# Minibinder mutations at an acidic helical site on a polyketide cyclase/dehydrase

The site on the *Jannaschia helgolandensis* polyketide cyclase/dehydrase posed a problem of mixed chemistry. Its main helix interspersed small nonpolar side chains with aspartates and glutamines, and nearby loops added further charge. A binder had to cover the nonpolar surface without stranding polar groups. The starting design, an 89-residue minibinder, met this site with its helices 2 and 3. All structures and binding outcomes below were computed by prediction, not measured.

Target sequence: MRSAWDDRKGTTMWQQTPATPECSRSRCKIIPIGIQATAEKVYDFASVPRNLPVWAPNFAKAVSATENGWVVETEEGPAAIEFAPRNGLGVLDHWGRLPDGAKFFSPMRVVPDGDASVLSFTLFRQDGWDDDRLASDAALVQVDLDQLKAHLST

Starting binder sequence: SEEEEELFKELFEFIKLMEEAMKNLGKMSKEEQKEAYREASKKFFRLVEKIREFASENPDKEAALKLFRAMRKVYKYYRLFRRLLRLSQ

Predicted structure:
């Protein structure tokens, strides 16, 4: 997700810096989960936006198609959601727009691990989030991923 | 199951705790607000952990799904409480 700091003319406080103590606050949480199903099976299920209410009921009450993508009914109102084009690389990235105009980007990937797979979800810190908000949203993402695992594991 | 019923009771109690805290917010000092927030956060993460442990150990997938879906309301109340705390700053 691009923030206001990407839009500024000239250099912001985000100019290149060494990998040093200046980067003390987490910008994201990467949430992995192992699933007892092949990466192909996981991809085939999770890449279909209509399946969101099955594995992400904390986010998605319902999903409907539109001319330009998908609308997900959430507790905060309808969110426009777009998924990465279908691919053979396990890329399940998606982005959304909330009713107030806020945008978010959720990188999501699945890779094989023998006959099983590992899926990862990146939760980016949004503007105004403190550490507790990032941690609590990550906890709910973890709960949703547990549901995905339970649904797909045999 | 008894475990499922106990977890639902804890979820209900947490929602009641959030409702009471929000009702009394204007009567709290800033230090009392910080303590209420710390307690709410601790209970919220403990509930998440308990539900995930129940789901991982329990063959009854329907019970686990009911608890996961109930977490949506728990989180809604927790977020509302946090939002109101920030507005009272």
């Amino acid at each position: 997700m691009r923030s206001a700091w990407d839009d500024r003319k000239g250099t912001t406080m985000w100019q290149q810096t060494p990998a040093t103590p200046e980067c003390s606050r987490s910008r994201c949480k990467i949430i992995p989960i192992g699933i007892q199903a092949t990466a192909e099976k996981v991809y085939d299920f999770a890449s279909v936006p209509r399946n969101l209410p099955v594995w992400a009921p904390n986010f998605a009450k319902a999903v409907s198609a539109t001319e330009n993508g998908w609308v997900v009914e959430t507790e905060e109102g309808p969110a426009a959601i777009e998924f990465a084009p279908r691919n053979g690389l396990g890329v399940l990235d998606h982005w959304g727009r909330l009713p107030d105009g806020a945008k978010f980007f959720s990188p999501m990937r699945v890779v094989p691990d023998g006959d099983a797979s590992v899926l990862s979800f990146t939760l980016f810190r949004q503007d105004g989030w403190d550490d507790d908000r990032l941690a609590s949203d990550a906890a709910l993402v973890q709960v949703d991923l547990d549901q995905l695992k339970a649904h797909l594991s045999t | 199951s008894e475990e499922e019923e106990e977890l639902f009771k804890e979820l209900f109690e947490f929602i009641k705790l959030m409702e009471e805290a929000m009702k009394n917010l204007g009567k709290m000092s800033k230090e009392e607000q910080k303590e209420a927030y710390r307690e709410a956060s601790k209970k919220f993460f403990r509930l998440v952990e308990k539900i995930r442990e129940f789901a991982s150990e329990n063959p009854d997938k329907e019970a686990a799904l009911k608890l996961f879906r109930a977490m949506r309301k728990v989180y809604k109340y927790y977020r509302l409480f946090r939002r109101l705390l920030r507005l009272s700053q």

Each mutant was compared with the parent sequence, the best design available at that point. Every mutation was in the binder.

## 1. R72N

R72 in helix 3 lay against target N58 and K61, hydrogen-bonded to the backbone of target P57 and formed a salt bridge with target E75. Under R72N, predicted binding was worse, and the mutation was dropped. No reliable binding geometry emerged. Asparagine probably lacked the reach and charge to engage these loop residues.

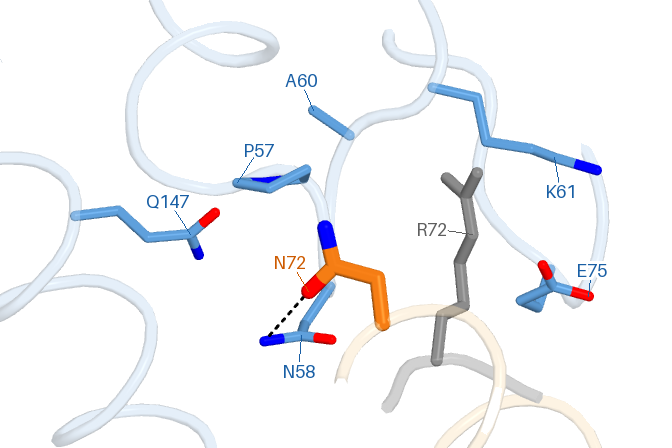
R72N near target P57, N58, K61 and E75, with the old side chain gray, the new one orange and target residues blue. In every panel, a dashed line is a polar contact in that particular model; a bond that most other predictions lack is treated as absent in the text.

## 2. R52G

R52 in helix 2 rested against target Q142 and V143 and formed a salt bridge with target D146. With R52G, the complex was expected to be far less stable, so the arginine stayed. The mutant could not be placed with confidence. Loss of the long, charged side chain was the likely cause, and glycine may also have loosened the helix.

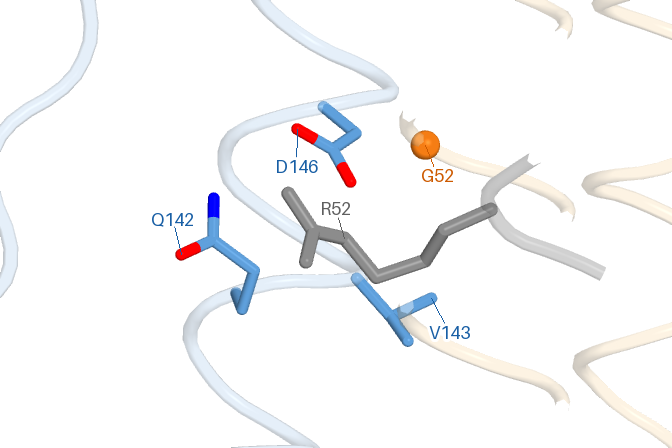
R52G beside target Q142, V143 and D146.

## 3. R79K

R79 in helix 3 paired with target E76 but also sat near the like charge of target R133. When introduced, R79K severely impaired predicted binding and was discarded. The mutant's placement was uncertain. Since lysine preserved the charge, the length or broad hydrogen-bonding tip of arginine may have mattered.

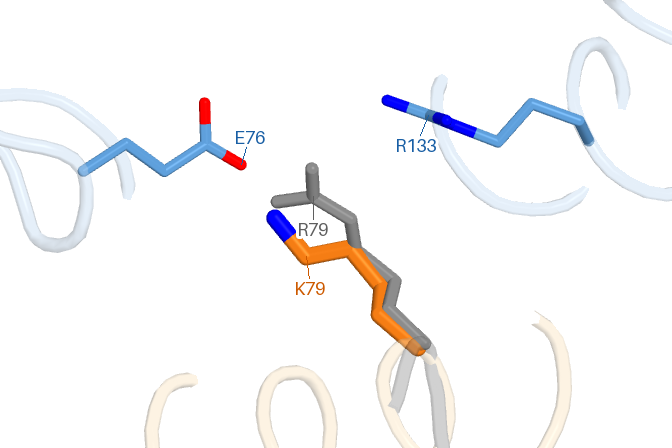
R79K near target E76 and R133, with the mutant superimposed on the parent's pose.

## 4. A64K

A64 in helix 3 had no consistent contact with the target. The change to lysine made the modelled hold much tighter, and A64K entered the parent sequence.

K64 only grazed target Q147. Binder F68 gained contact with target P57 but left target D146, while binder K61 and L65 lost contacts with target A150 and Q147, respectively. These shifts did not explain the gain, although added positive charge may have suited the acidic surface.

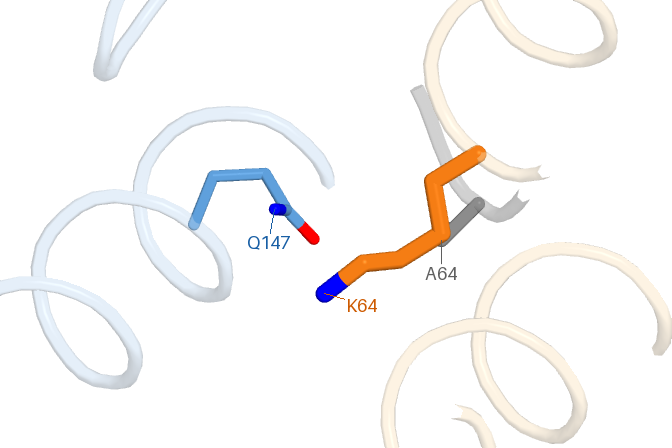
A64K near target Q147, with the earlier binder superimposed on the new pose.

## 5. E35K

E35 in helix 2 also lacked a persistent target contact. Relative to the parent sequence, E35K was predicted to bind far worse and was rejected.

K35 likewise stayed clear of the target, yet binder Y75 lost its hydrogen bond to target S136, and binder F68 withdrew from target P57. The cause was unclear, but added positive charge was evidently not a general benefit.

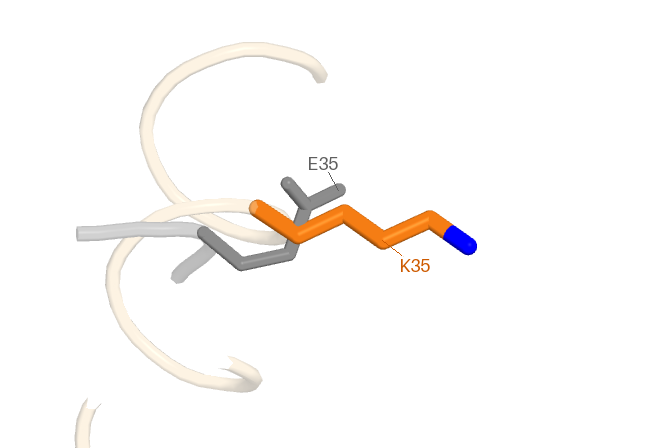
E35K, with no target residue near enough to be drawn.

## 6. R82Y

R82 in helix 3 formed salt bridges with target D130 and D132. Under R82Y, predicted binding was far better, and the mutation joined A64K in the parent sequence.

Y82 lay against both aspartates and hydrogen-bonded to D130. The binder shifted, bringing its F44, K61 and L65 against target A139, A150 and Q147, respectively, while some other packing was lost. A rigid ring with a hydroxyl may have seated this end of the interface better than a flexible cation did.

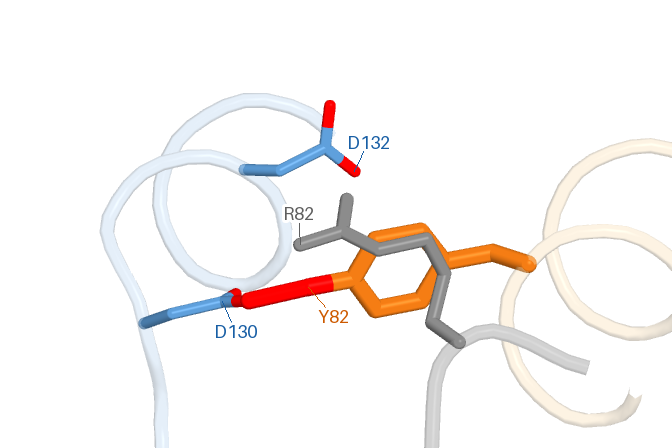
R82Y beside target D130 and D132.

## 7. Y78S

Y78 in helix 3 hydrogen-bonded to target D132 and lay against it and target S136. With Y78S, the complex was expected to be much less stable, and tyrosine was retained. No dependable arrangement of the complex was found. Serine kept a hydroxyl but probably could neither reach the aspartate nor fill the ring's space.

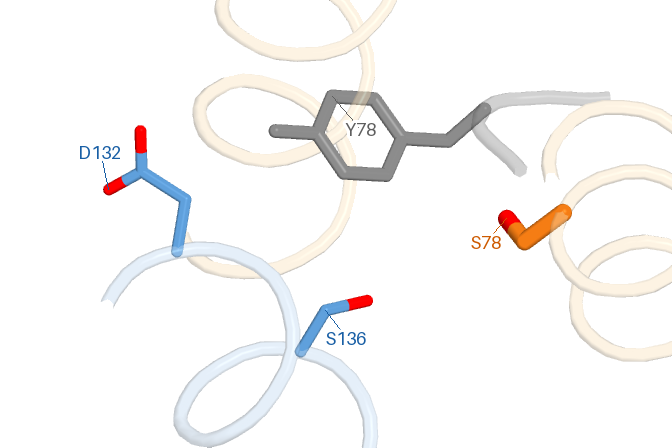
Y78S near target D132 and S136.

## 8. Y78H

Y78H put a smaller polar ring in place of the same tyrosine facing target D132 and S136. It sharply impaired predicted binding and was not kept.

H78 merely brushed target S136 and made no hydrogen bond to target D132, and binder Y37 also lost its bond to that aspartate. Together with the serine mutant, this suggested a need for both tyrosine's ring and its far-reaching hydroxyl.

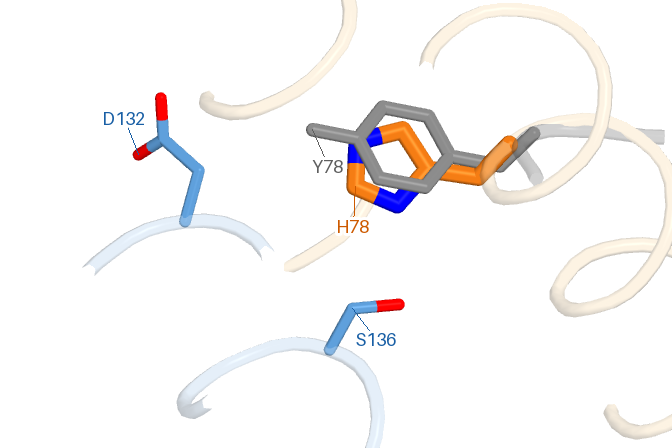
Y78H near target D132 and S136.

## 9. R86K

R86, near the end of helix 3, made only glancing contact with target G128 and D130. The change to lysine left the modelled hold about as tight as before, and the parent sequence stood. K86 still skimmed target D130. This peripheral position probably contributed too little to distinguish between the cations.

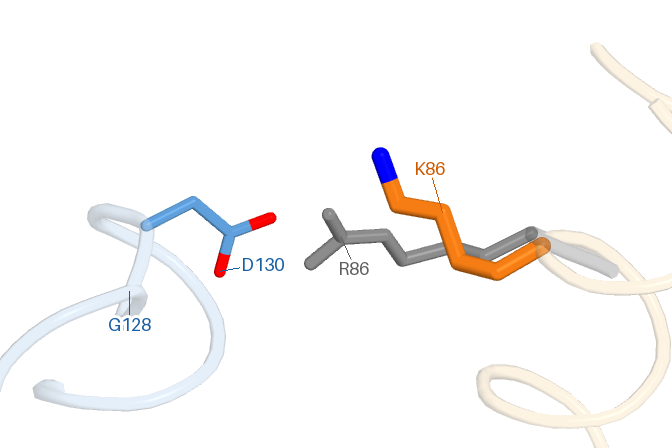
R86K near target G128 and D130.

## 10. F45H

F45 in helix 2 covered target A135 and S136. Relative to the parent sequence, F45H was predicted to bind much worse and was set aside.

H45 kept only the A135 contact, and binder R72 lost hydrogen bonds to target N58 and the backbone of target W55. The smaller, more polar ring probably covered this patch less well.

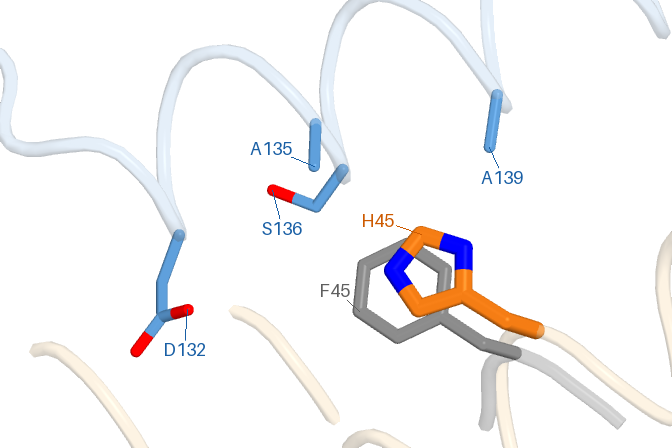
F45H near target D132, A135, S136 and A139.

## 11. S41E

S41 in helix 2 lightly contacted target D132. Under S41E, predicted binding was far worse, so serine remained.

E41 placed a negative charge beside that aspartate, and binder F44 and K61 came away from target A139 and A150, respectively. Repulsion at a residue engaged by the binder's tyrosines was the likely cause.

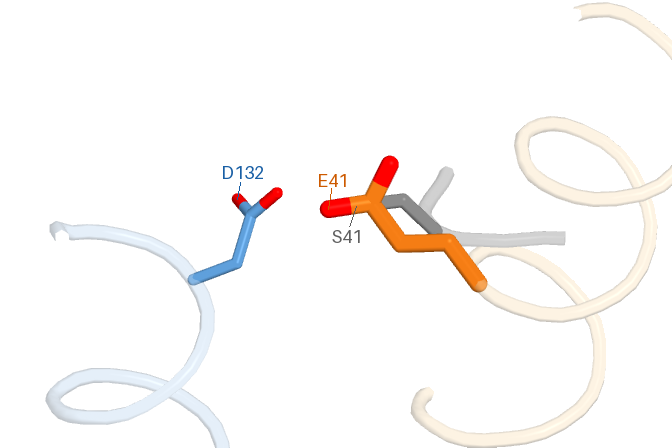
S41E beside target D132.

## 12. M71F

M71 in helix 3 just reached target V143. With M71F, the complex was expected to be about as stable as before, and the mutation was not adopted.

F71 made fuller contact with the valine, while binder R72 lost its own contact there. The new packing may simply have replaced the old.

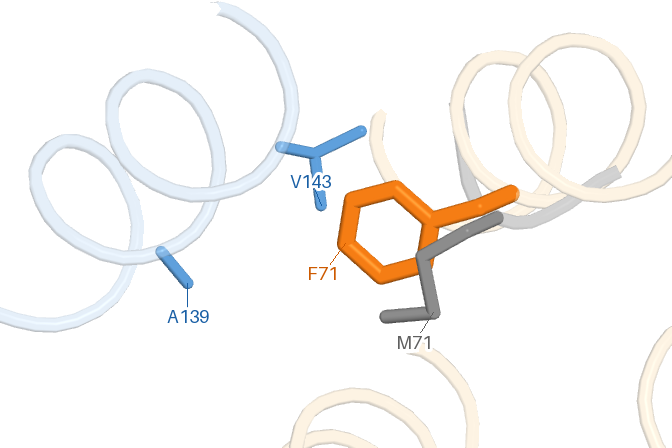
M71F near target A139 and V143.

## 13. Y37N

Y37 in helix 2 lay against target D132 and hydrogen-bonded to it. When introduced, Y37N greatly impaired predicted binding and was dropped.

N37 scarcely reached the aspartate, and the hydrogen bond disappeared, as did that between binder R72 and the backbone of target W55. Asparagine could donate hydrogen bonds but was apparently too short to do so here.

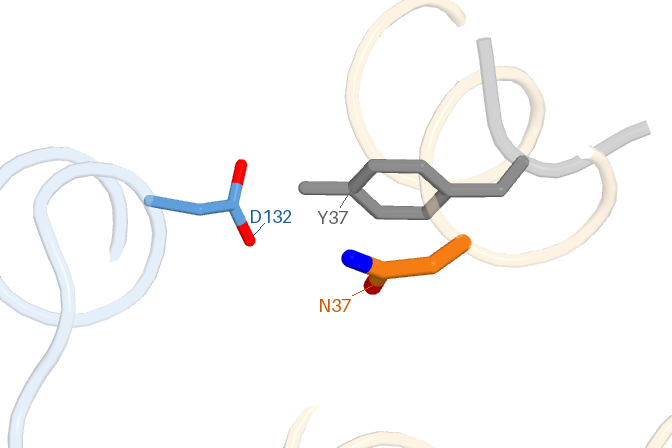
Y37N beside target D132.

## 14. R79D

In the parent sequence, R79 now showed no salt bridge, only its proximity to the like-charged target R133. The change to aspartate made the modelled hold much looser and was rejected.

No trustworthy binding geometry was obtained. Aspartate might have paired with target R133, but it also brought negative charge toward target D132 and D137. As lysine had also fared badly, arginine itself seemed to be preferred, for reasons the contacts did not reveal.

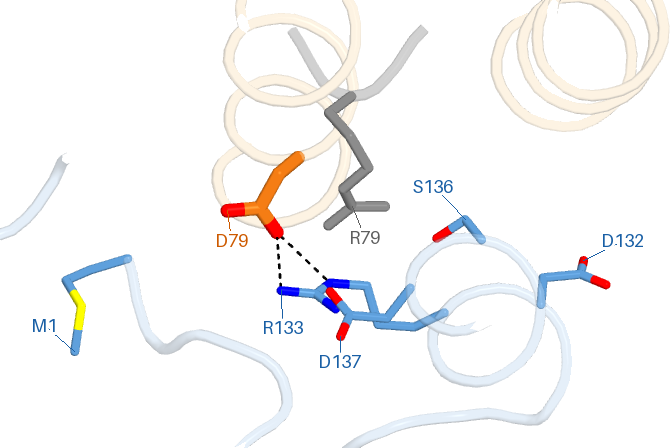
R79D near target D132, R133, S136 and D137.

## 15. R52S

R52 still lay against target Q142 and formed its salt bridge with target D146. Relative to the parent sequence, R52S was predicted to bind far worse and was discarded.

S52 hydrogen-bonded to target D146 but did not cover Q142. Binder K76 lost its salt bridge with target E75, and binder Y78 its hydrogen bond to target D132. A short, neutral donor appeared to be a poor substitute for the ion pair.

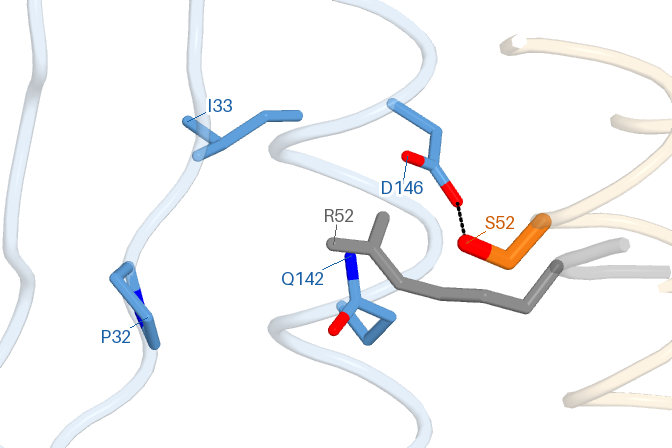
R52S near target P32, I33, Q142 and D146.

## 16. R52N

R52N offered an amide in place of the same arginine facing target Q142 and D146. The complex was expected to be far less stable, and the parent sequence was unchanged.

The mutant's position on the target could not be established. Glycine, serine and asparagine all lacked length and positive charge, so either property, or both, could have been needed.

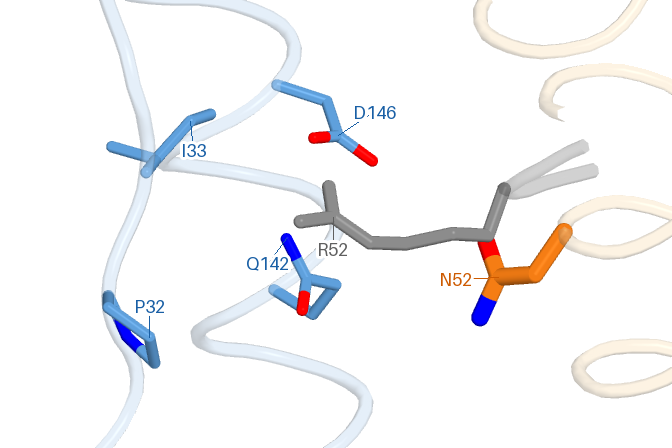
R52N near target P32, I33, Q142 and D146.

## 17. F45I

F45I replaced the ring covering target A135 and S136 with a branched aliphatic side chain. It strongly impaired predicted binding and was not kept.

I45 preserved both contacts, but binder Y37 lost its hydrogen bond to target D132, and binder F44 left target A139. Since histidine had also fared poorly, neither a ring nor hydrophobicity alone seemed sufficient, and phenylalanine probably supplied the fitting combination.

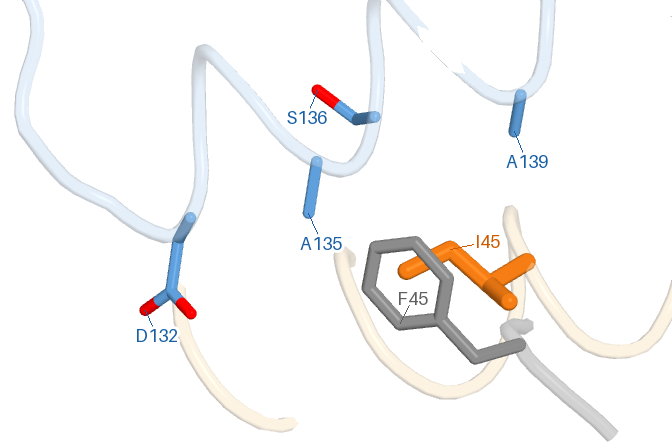
F45I near target D132, A135, S136 and A139.

## The resulting design

The best design carried A64K and R82Y. It was predicted to bind far better than the starting design, with a confidently modelled interface.

Final binder sequence: SEEEEELFKELFEFIKLMEEAMKNLGKMSKEEQKEAYREASKKFFRLVEKIREFASENPDKEAKLKLFRAMRKVYKYYRLFYRLLRLSQ

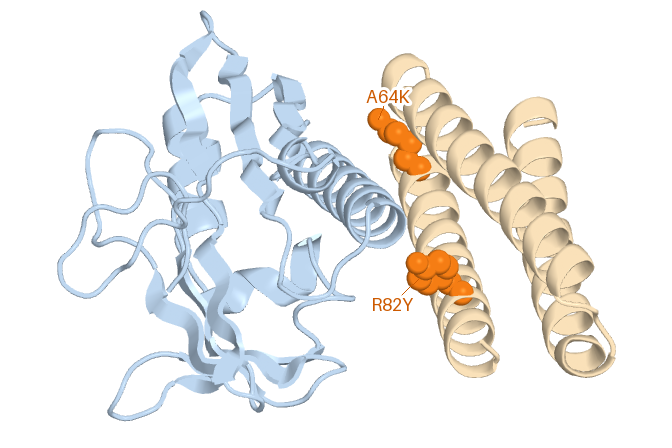
The final complex, with the target pale blue, the binder pale orange and the side chains that differ from the start as orange spheres.

## What the predictions favored at this site

Around target D130 and D132, the predictions favored tyrosines at binder positions 37, 78 and 82, each combining ring contact with a hydrogen bond to an aspartate. Along the target helix, they favored phenylalanine at binder position 45, over target A135 and S136. Binder F44, V48, L65, F68 and Y75 extended this packing but were never varied.

Arginine was favored at binder position 52, opposite target D146, and at 72, which in the final model hydrogen-bonded to target W55, N58 and Q147 and paired with target D144. Arginine at binder position 79 and lysine at 64 were also favored, although their contacts did not show why. Binder position 71 tolerated phenylalanine and 86 tolerated lysine, without clear gain.

The predictions argued against shortening the interface tyrosines or arginines, replacing binder F45 with a smaller side chain, or placing an acid beside target D132. They also disfavored lysine at binder position 35, so positive charge appeared useful only at particular positions, even against this acidic surface.